Engineer: The target is the heat shock protein HspQ from a Planctomycetota bacterium, or possibly one domain of it, and the design is a 67-residue minibinder.

Target sequence: MEEKFKYTVGQLVEHQRYSYRGVVVSRDSSCQASSEWYEGNLTQPAREQPWYHVLVHGGDHSTYVAEENLREDTGGEQVIHPLAATFFMYFTEGRYTPREGASFPGAEG

Starting design: QSMEDMVAAVRRLKGSPEYREMERYVREGDEAALLQAIWRIPELRPFMNALSPDQQVAAAKRAIRNQ

Predicted complex (target, then binder):
């Protein structure tokens, strides 16, 4: 079965409910969070879809988000985040280029 | 559990401008603004990676509404 990801590592995204921007730093084919974490949310998007680690613009933290809760970032501006240089080389045409060999902890390998 | 710890942390901010800002957004039902306000508060930083946005919003609402 072919896995399909709507977003790529280095792509700018926006959270549909909370409207924050960020950059995708890793992706999983299905939710890898514990049942305790997942069941503790008021919204429970299906685990059997892609889930993304997102570096939050303007912050120093990340979020773990189901594909259905994201959309493309229409602004196309750089993300301010202390970890961006760790995972990305440069920013051109509205997206980041991933550094080879960099991996976000907890990412599906 | 980190949820209860966050509720307590929000309650410790009572009387601050940051707490009044969160109270306003809870009252207005503006969850996106509430989350952004939470993320600007250094005392709440330990919860930002540990709890989901849904959980952070719920904790703040619980702390404020059950005062």
């Amino acid at each position: 079965m072919e896995e399909k990801f709507k977003y790529t590592v280095g792509q700018l995204v926006e959270h549909q409910r909370y409207s924050y921007r960020g950059v995708v730093v890793s992706r999983d084919s299905s939710c890898q969070a514990s049942s305790e974490w997942y069941e503790g949310n008021l919204t429970q998007p299906a685990r059997e879809q892609p889930w993304y680690h997102v570096l939050v613009h303007g912050g120093d933290h990340s979020t773990y988000v189901a594909e259905e809760n994201l959309r493309e970032d229409t602004g196309g501006e750089q993300v301010i985040h202390p970890l961006a240089a760790t995972f990305f080389m440069y920013f051109t045409e509205g997206r980041y280029t991933p550094r080879e060999g960099a991996s976000f902890p907890g990412a599906e390998g | 559990q980190s949820m209860e710890d966050m509720v307590a942390a929000v309650r410790r901010l009572k009387g601050s401008p940051e707490y009044r800002e969160m109270e306003r957004y809870v009252r207005e039902g503006d969850e996106a603004a509430l989350l952004q306000a939470i993320w600007r508060i250094p005392e709440l930083r330990p919860f930002m990676n540990a709890l989901s946005p849904d959980q952070q919003v719920a904790a703040a609402k619980r702390a404020i509404r059950n005062q």

How does the design sit?

Analyst: Every structure and effect here is a computational prediction, judged at the interface rather than measured. On binder helix 3, E31 forms a salt bridge with target R17, while A32, L35 and W39 cover a largely aromatic patch of target Y18, Y20, V56, H61 and T63. Binder helix 4 and the following loop meet target D60, H61 and S62. Binder S52 and helix 5 face target Y18, T63 and the stretch from W37 to T43.

Engineer: The first round is L35H/R45L. Binder L35 rests against target Y18 and Y20, and R45 pairs with target D60. What happens?

Analyst: The calculation strongly disfavors it, and the starting sequence stays as the working design. The variant has no reliable placement on the target. A hydrophobic contact turns polar and a charge partner disappears, so either replacement could be responsible.

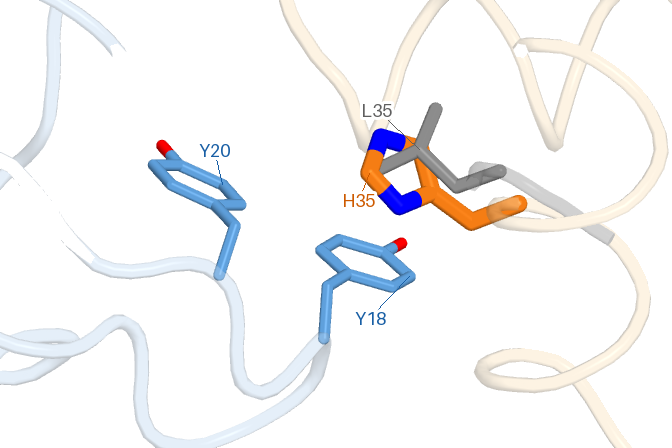
L35H beside target Y18 and Y20, with the old side chain gray, the new one orange and target residues blue. Only one of the repeated predictions is pictured each time, with dashes for its possible hydrogen bonds; the text counts only contacts that most of the models share.

Engineer: What about Q55H, where the glutamine on helix 5 lies against target G40?

Analyst: It is a poorer predicted binder. Histidine keeps that contact and adds a hydrogen bond to the G40 backbone, so an extra bond does not guarantee a gain. Its rigid ring may fit this spot less comfortably.

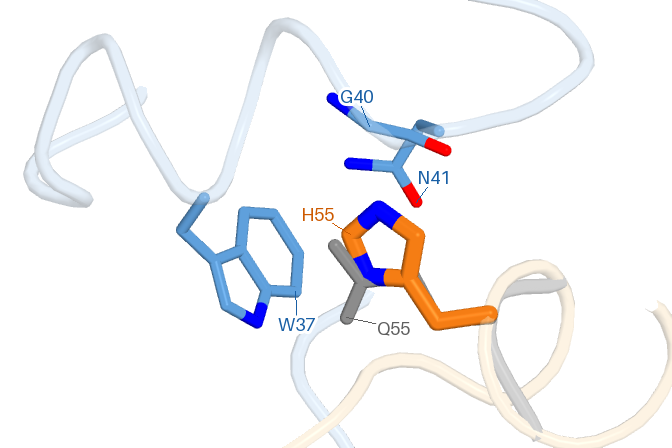
Q55H with target W37, G40 and N41.

Engineer: Next is M3I/E31D. M3 on helix 1 has no steady target contact, and E31 pairs with target R17.

Analyst: This pair is predicted to improve binding and becomes the working design. I3 only grazes target G40, while D31 brushes target Y18 and shows no salt bridge in this model. Those contacts do not explain the gain, and neither replacement can be credited alone.

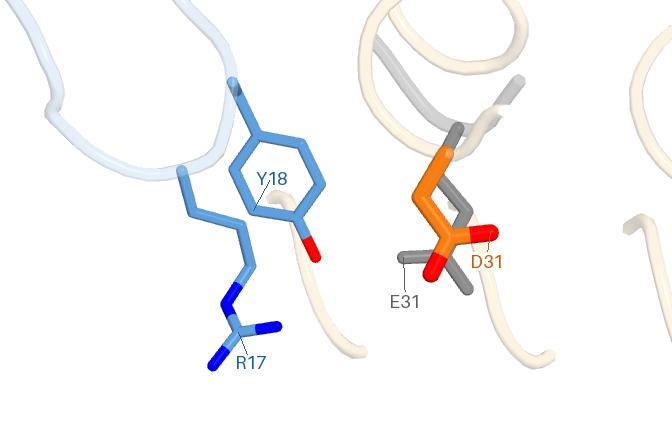
E31D near target R17 and Y18.

Engineer: On that background, how does M48Y/Q55H fare? M48 leans on target H61, and Q55 now bonds to the backbone of target W37 while touching G40.

Analyst: It is expected to reduce affinity and is set aside. Y48 still meets H61, and H55 bonds to the G40 backbone instead. Binder N49 loses its packing against H61, and P53 against target T63, which suggests a small shift across the interface.

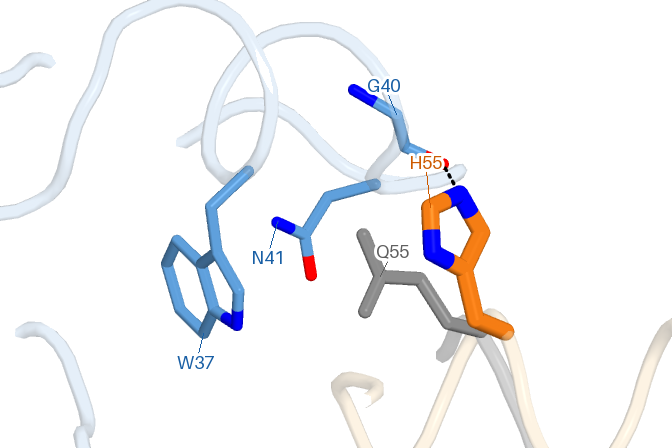
Q55H among target W37, G40 and N41.

Engineer: And Q55H/Q56L? Q55 has those same W37 and G40 contacts, while Q56 has no lasting partner on the target.

Analyst: That is a much poorer predicted binder. H55 touches target G40 and N41 and bonds to both backbones, and binder W39 gains a hydrogen bond to target H61. L56 stays out of contact. These changes leave the size of the loss unexplained.

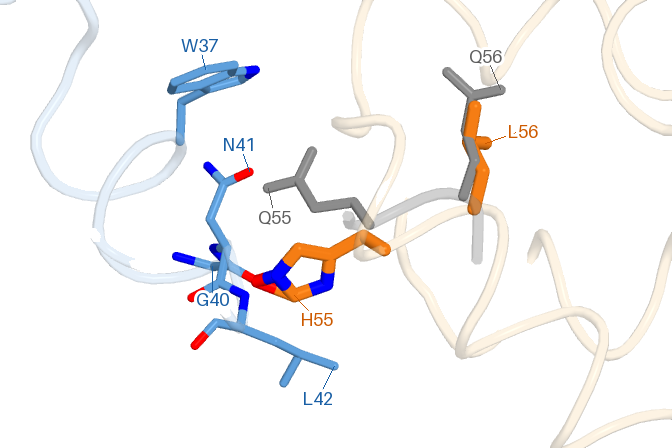
Q55H/Q56L with target W37, G40, N41 and L42.

Engineer: L35F puts an aromatic ring where leucine meets target Y18 and Y20. How does that do?

Analyst: It is predicted to impair binding severely, and no dependable bound arrangement emerges. Phenylalanine is hydrophobic too, so the space beside the tyrosines probably selects for leucine's size and branched shape.

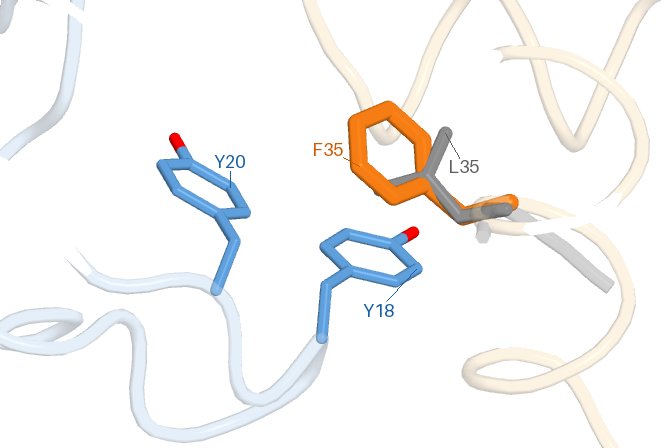
L35F next to target Y18 and Y20.

Engineer: What does Q55H do alone in the working design, replacing the glutamine that contacts target W37 and G40?

Analyst: The calculation disfavors it here as well. Histidine again gives up the W37 bond for backbone bonds to G40 and N41. The loss is milder than with Q55H/Q56L, so L56 seems to add a cost, perhaps indirectly through the binder's own structure.

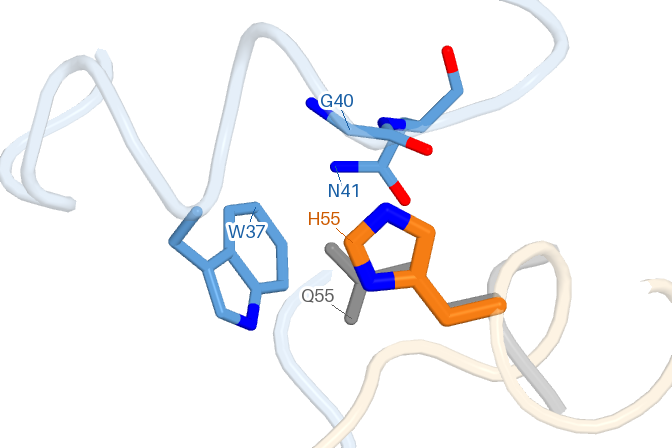
Q55H facing target W37, G40 and N41.

Engineer: Now D54F. This helix 5 aspartate hydrogen-bonds to target Y18 and T43, including the T43 backbone, and lies against N41 and L42.

Analyst: Affinity is expected to fall sharply. The binder finds no convincing position. Phenylalanine cannot replace those hydrogen bonds, and its ring probably crowds a site suited to a small polar group.

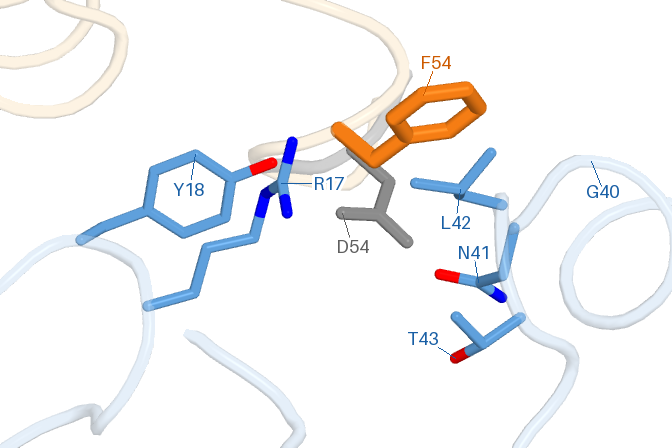
D54F with target R17, Y18 and G40 through T43.

Engineer: Q55N shortens the side chain that bonds to target W37 and touches G40. What follows?

Analyst: It is a better predicted binder and joins M3I/E31D in the working design. N55 bonds to the backbones of target G40 and L42, and both bonds to and rests on N41. Binder D54 gains a salt bridge with target R17 but loses its N41 packing and T43 backbone bond, and S52 leaves target W37. The shorter amide probably lets helix 5 settle more snugly against this loop.

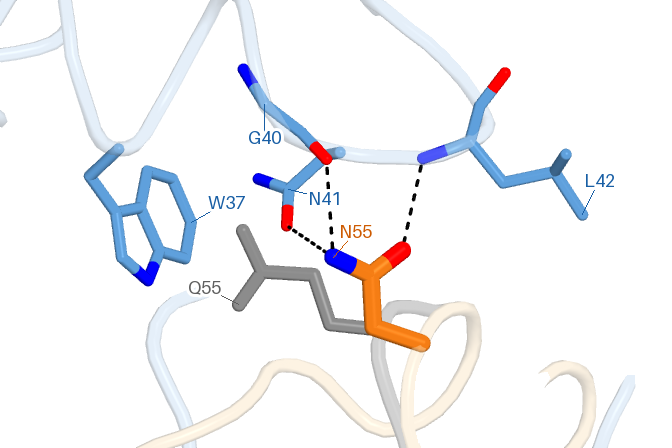
Q55N with target W37, G40, N41 and L42.

Engineer: Consider N49I/N55A. Loop residue N49 touches target H61 and bonds to the S62 backbone, and N55 bonds to target G40, N41 and L42.

Analyst: The pair is heavily disfavored by the calculation. I49 only skims target E108, and A55 hardly reaches G40. S52 and D54 recover their earlier contacts, but that apparently cannot make up for removing two hydrogen-bonding amides, whose shares remain unseparated.

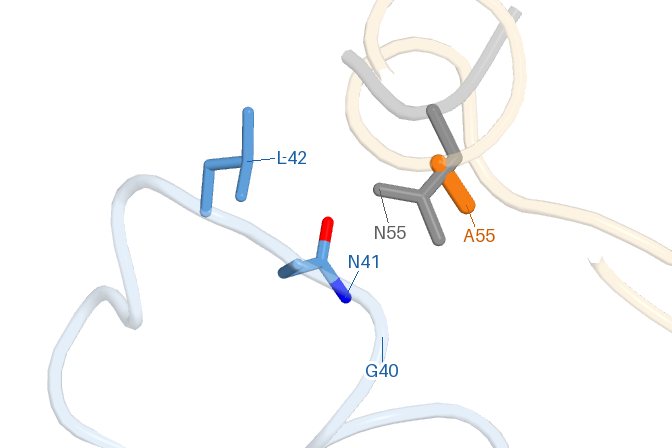
N55A near target G40, N41 and L42.

Engineer: How about D54L? The aspartate now pairs with target R17 and bonds to Y18 and T43.

Analyst: A large loss of affinity is predicted, with no trustworthy docking. Leucine branches much as aspartate does but has neither charge nor side-chain oxygens, so similar shape seems insufficient here.

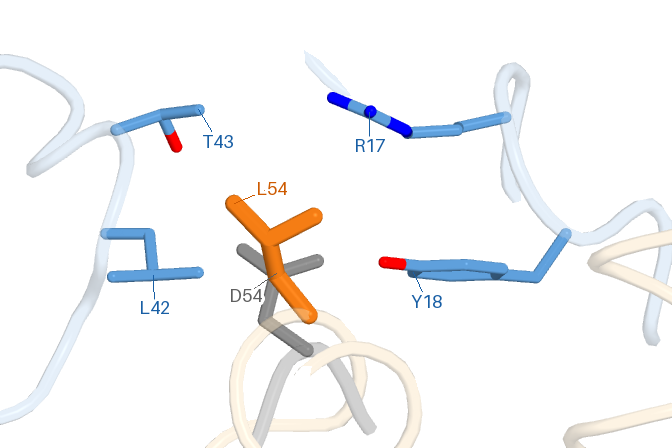
D54L beside target R17, Y18, L42 and T43.

Engineer: In L44F/N55H, L44 on helix 4 starts without a steady target contact, and N55 holds target G40, N41 and L42.

Analyst: This makes a far poorer predicted binder. F44 remains off the target, while H55 touches W37, G40 and N41 and bonds to their backbones. S52 and D54 add contacts, but D54 loses its R17 salt bridge. Histidine may push helix 5 out of its preferred position, though F44 could also contribute.

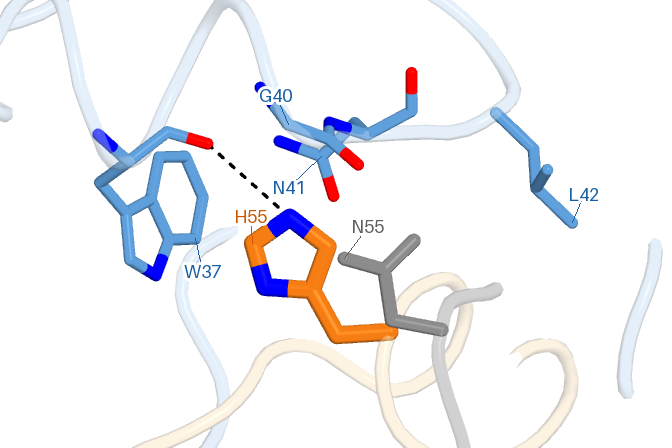
N55H with target W37, G40, N41 and L42.

Engineer: What of A32G/L35K? Both original residues touch target Y18, and L35 also touches Y20.

Analyst: Binding is predicted to suffer greatly, and the binder's placement becomes uncertain. Glycine removes a methyl group and can loosen a helix, while lysine brings a charge to the aromatic patch. Either could account for it.

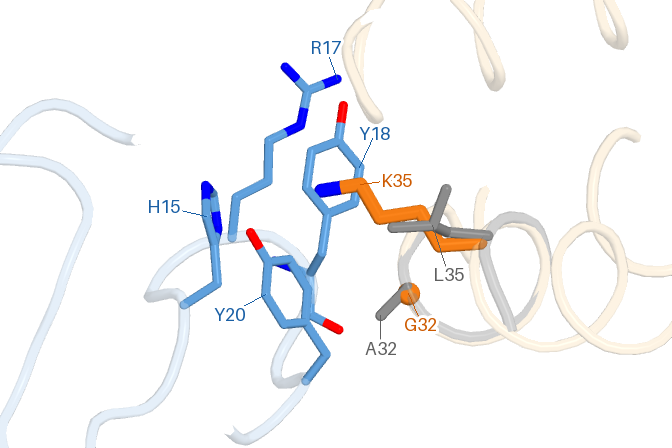
A32G/L35K laid onto the earlier design's pose, with target H15, R17, Y18 and Y20.

Engineer: Then there is A32Y/D54Y. A32 sits against target Y18, and D54 engages R17, Y18 and T43.

Analyst: The calculation disfavors it by a wide margin and yields no credible complex. Two large rings may crowd Y18, but removing the aspartate could be enough, so this says little about position 32 alone.

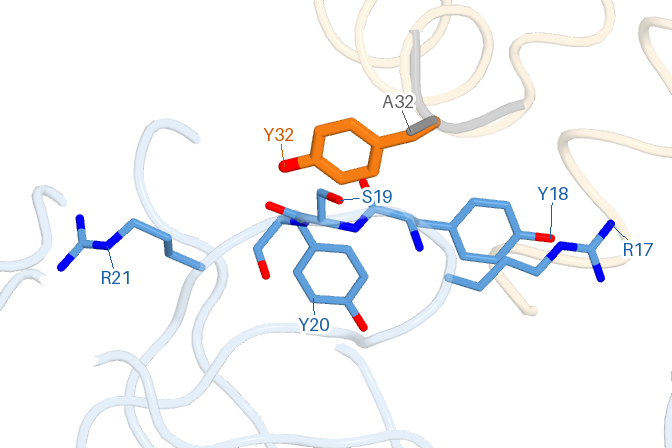
A32Y laid onto the earlier design's pose, with target R17 through R21.

Engineer: And D31R/D54E? In the working design both aspartates form salt bridges with target R17, and D54 also bonds to Y18 and T43.

Analyst: It is expected to reduce affinity drastically. No bound position is well supported. Arginine at 31 would face a like charge, and glutamate at 54 keeps the charge but may overshoot its partners. The two effects cannot be told apart.

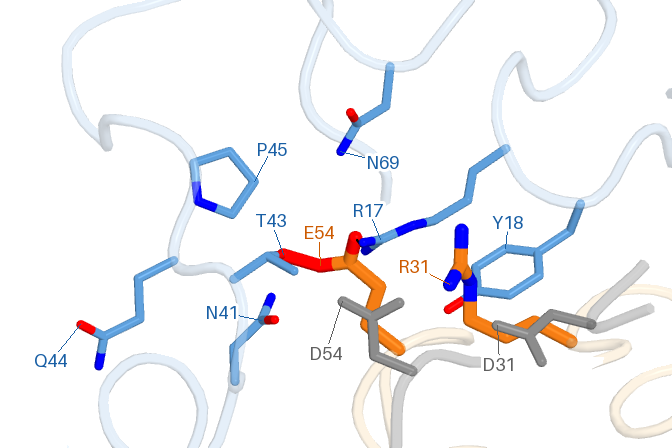
D31R/D54E with target residues including R17, Y18, N41 and T43.

Engineer: N49G/S52D alters the binder loop, where N49 contacts target H61 and S62, and S52 bonds to target N41.

Analyst: Predicted binding is about unchanged, so the working design stays. G49 only brushes H61 and S62, and D52 touches N41 without the hydrogen bond. P53 loses target T63, and N55 loses its N41 bond. These contacts may be dispensable, or the replacements may offset each other.

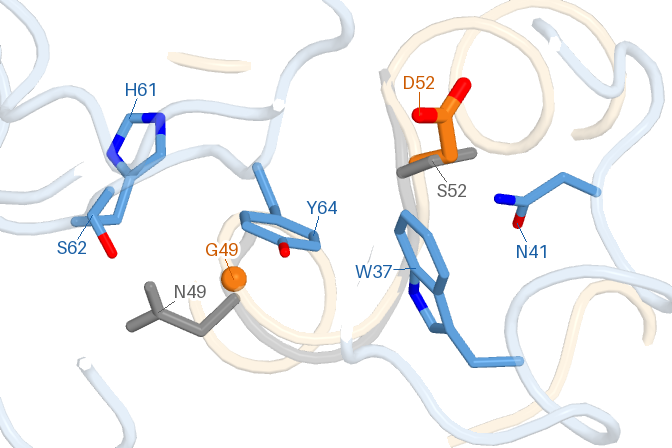
N49G/S52D with target W37, N41, H61, S62 and Y64.

Engineer: What does D54Q do to the position that holds target R17, Y18 and T43?

Analyst: It is predicted to impair binding greatly. Glutamine keeps a bond to T43 and rests on target L42, but the R17 salt bridge and Y18 bond are gone. Polarity alone seems inadequate without aspartate's charge and short reach.

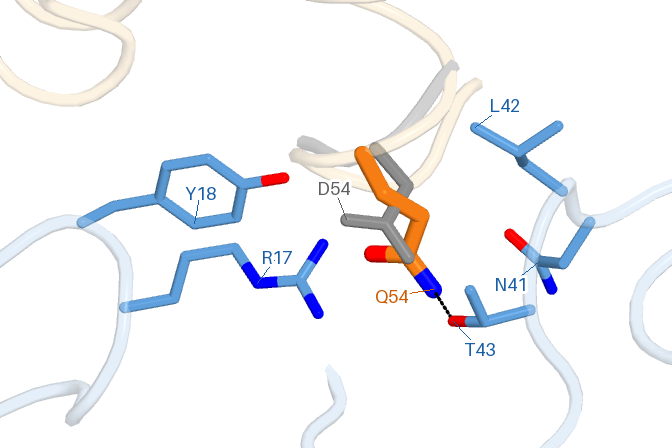
D54Q with target R17, Y18, N41, L42 and T43.

Engineer: How does W39H fare? The helix 3 tryptophan spans target Y20, V56 and H61.

Analyst: It is a much poorer predicted binder, without a reliable fit to the target. The smaller, more polar ring probably cannot cover the surface that tryptophan buries.

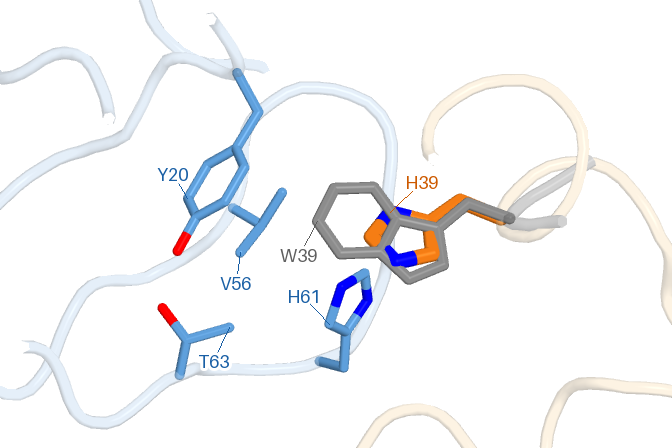
W39H facing target Y20, V56, H61 and T63.

Engineer: And W39T/D54R, where W39 covers target Y20, V56 and H61, and D54 holds R17, Y18 and T43?

Analyst: The calculation strongly disfavors it, again leaving the placement unresolved. Threonine would leave much of the patch uncovered, and arginine would put positive charge near R17. Either may suffice.

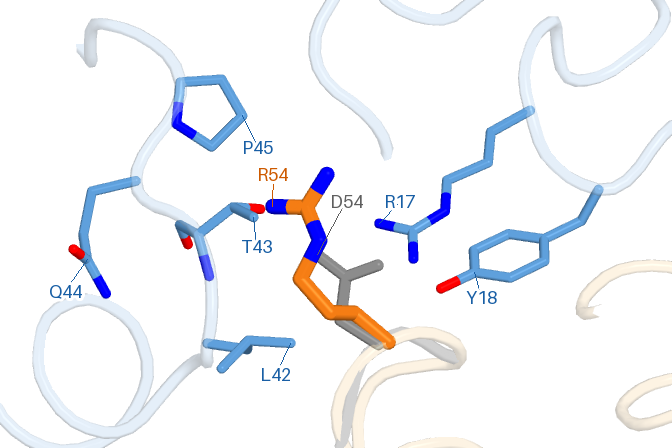
D54R laid onto the earlier design's pose, with target R17, Y18 and L42 through P45.

Engineer: Which design comes out best overall?

Analyst: M3I/E31D/Q55N, which is a better predicted binder than the start and has a confidently modelled interface.

Final design: QSIEDMVAAVRRLKGSPEYREMERYVREGDDAALLQAIWRIPELRPFMNALSPDNQVAAAKRAIRNQ

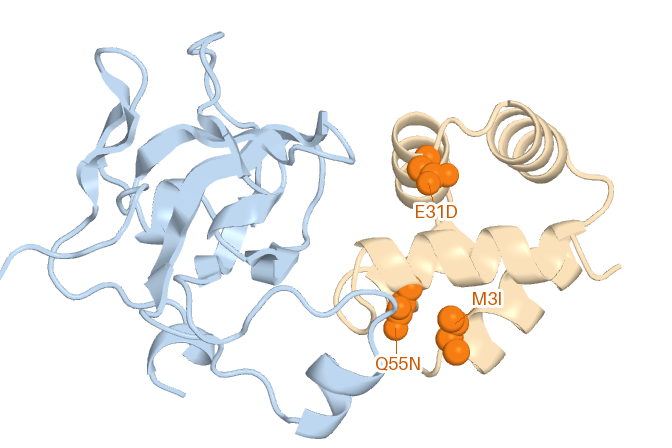
The whole final complex, with the target pale blue, the binder pale orange and side chains that differ from the start as orange spheres.

Engineer: So what does this target want from a binder?

Analyst: The predictions favor a fitted hydrophobic face beside a precise polar anchor. On the binder, that means leucine at 35 against target Y18 and Y20, and tryptophan at 39 across target Y20, V56 and H61. Position 54 needs aspartate, pairing with target R17 and bonding to Y18 and T43. At 55, compact asparagine suits the target's G40 to L42 stretch better than glutamine or histidine.

The best design also keeps I3, a small A32, and salt bridges from D31 to target R17 and R45 to target D60, though none of these is tested alone. The loop tolerates N49G/S52D. Binder K61 sits near the like charge of R17, an untested possible weakness.

The predictions argue against a bulkier or polar residue at 35, shrinking W39, any of the tried replacements for D54, and histidine at 55, even where it adds contacts.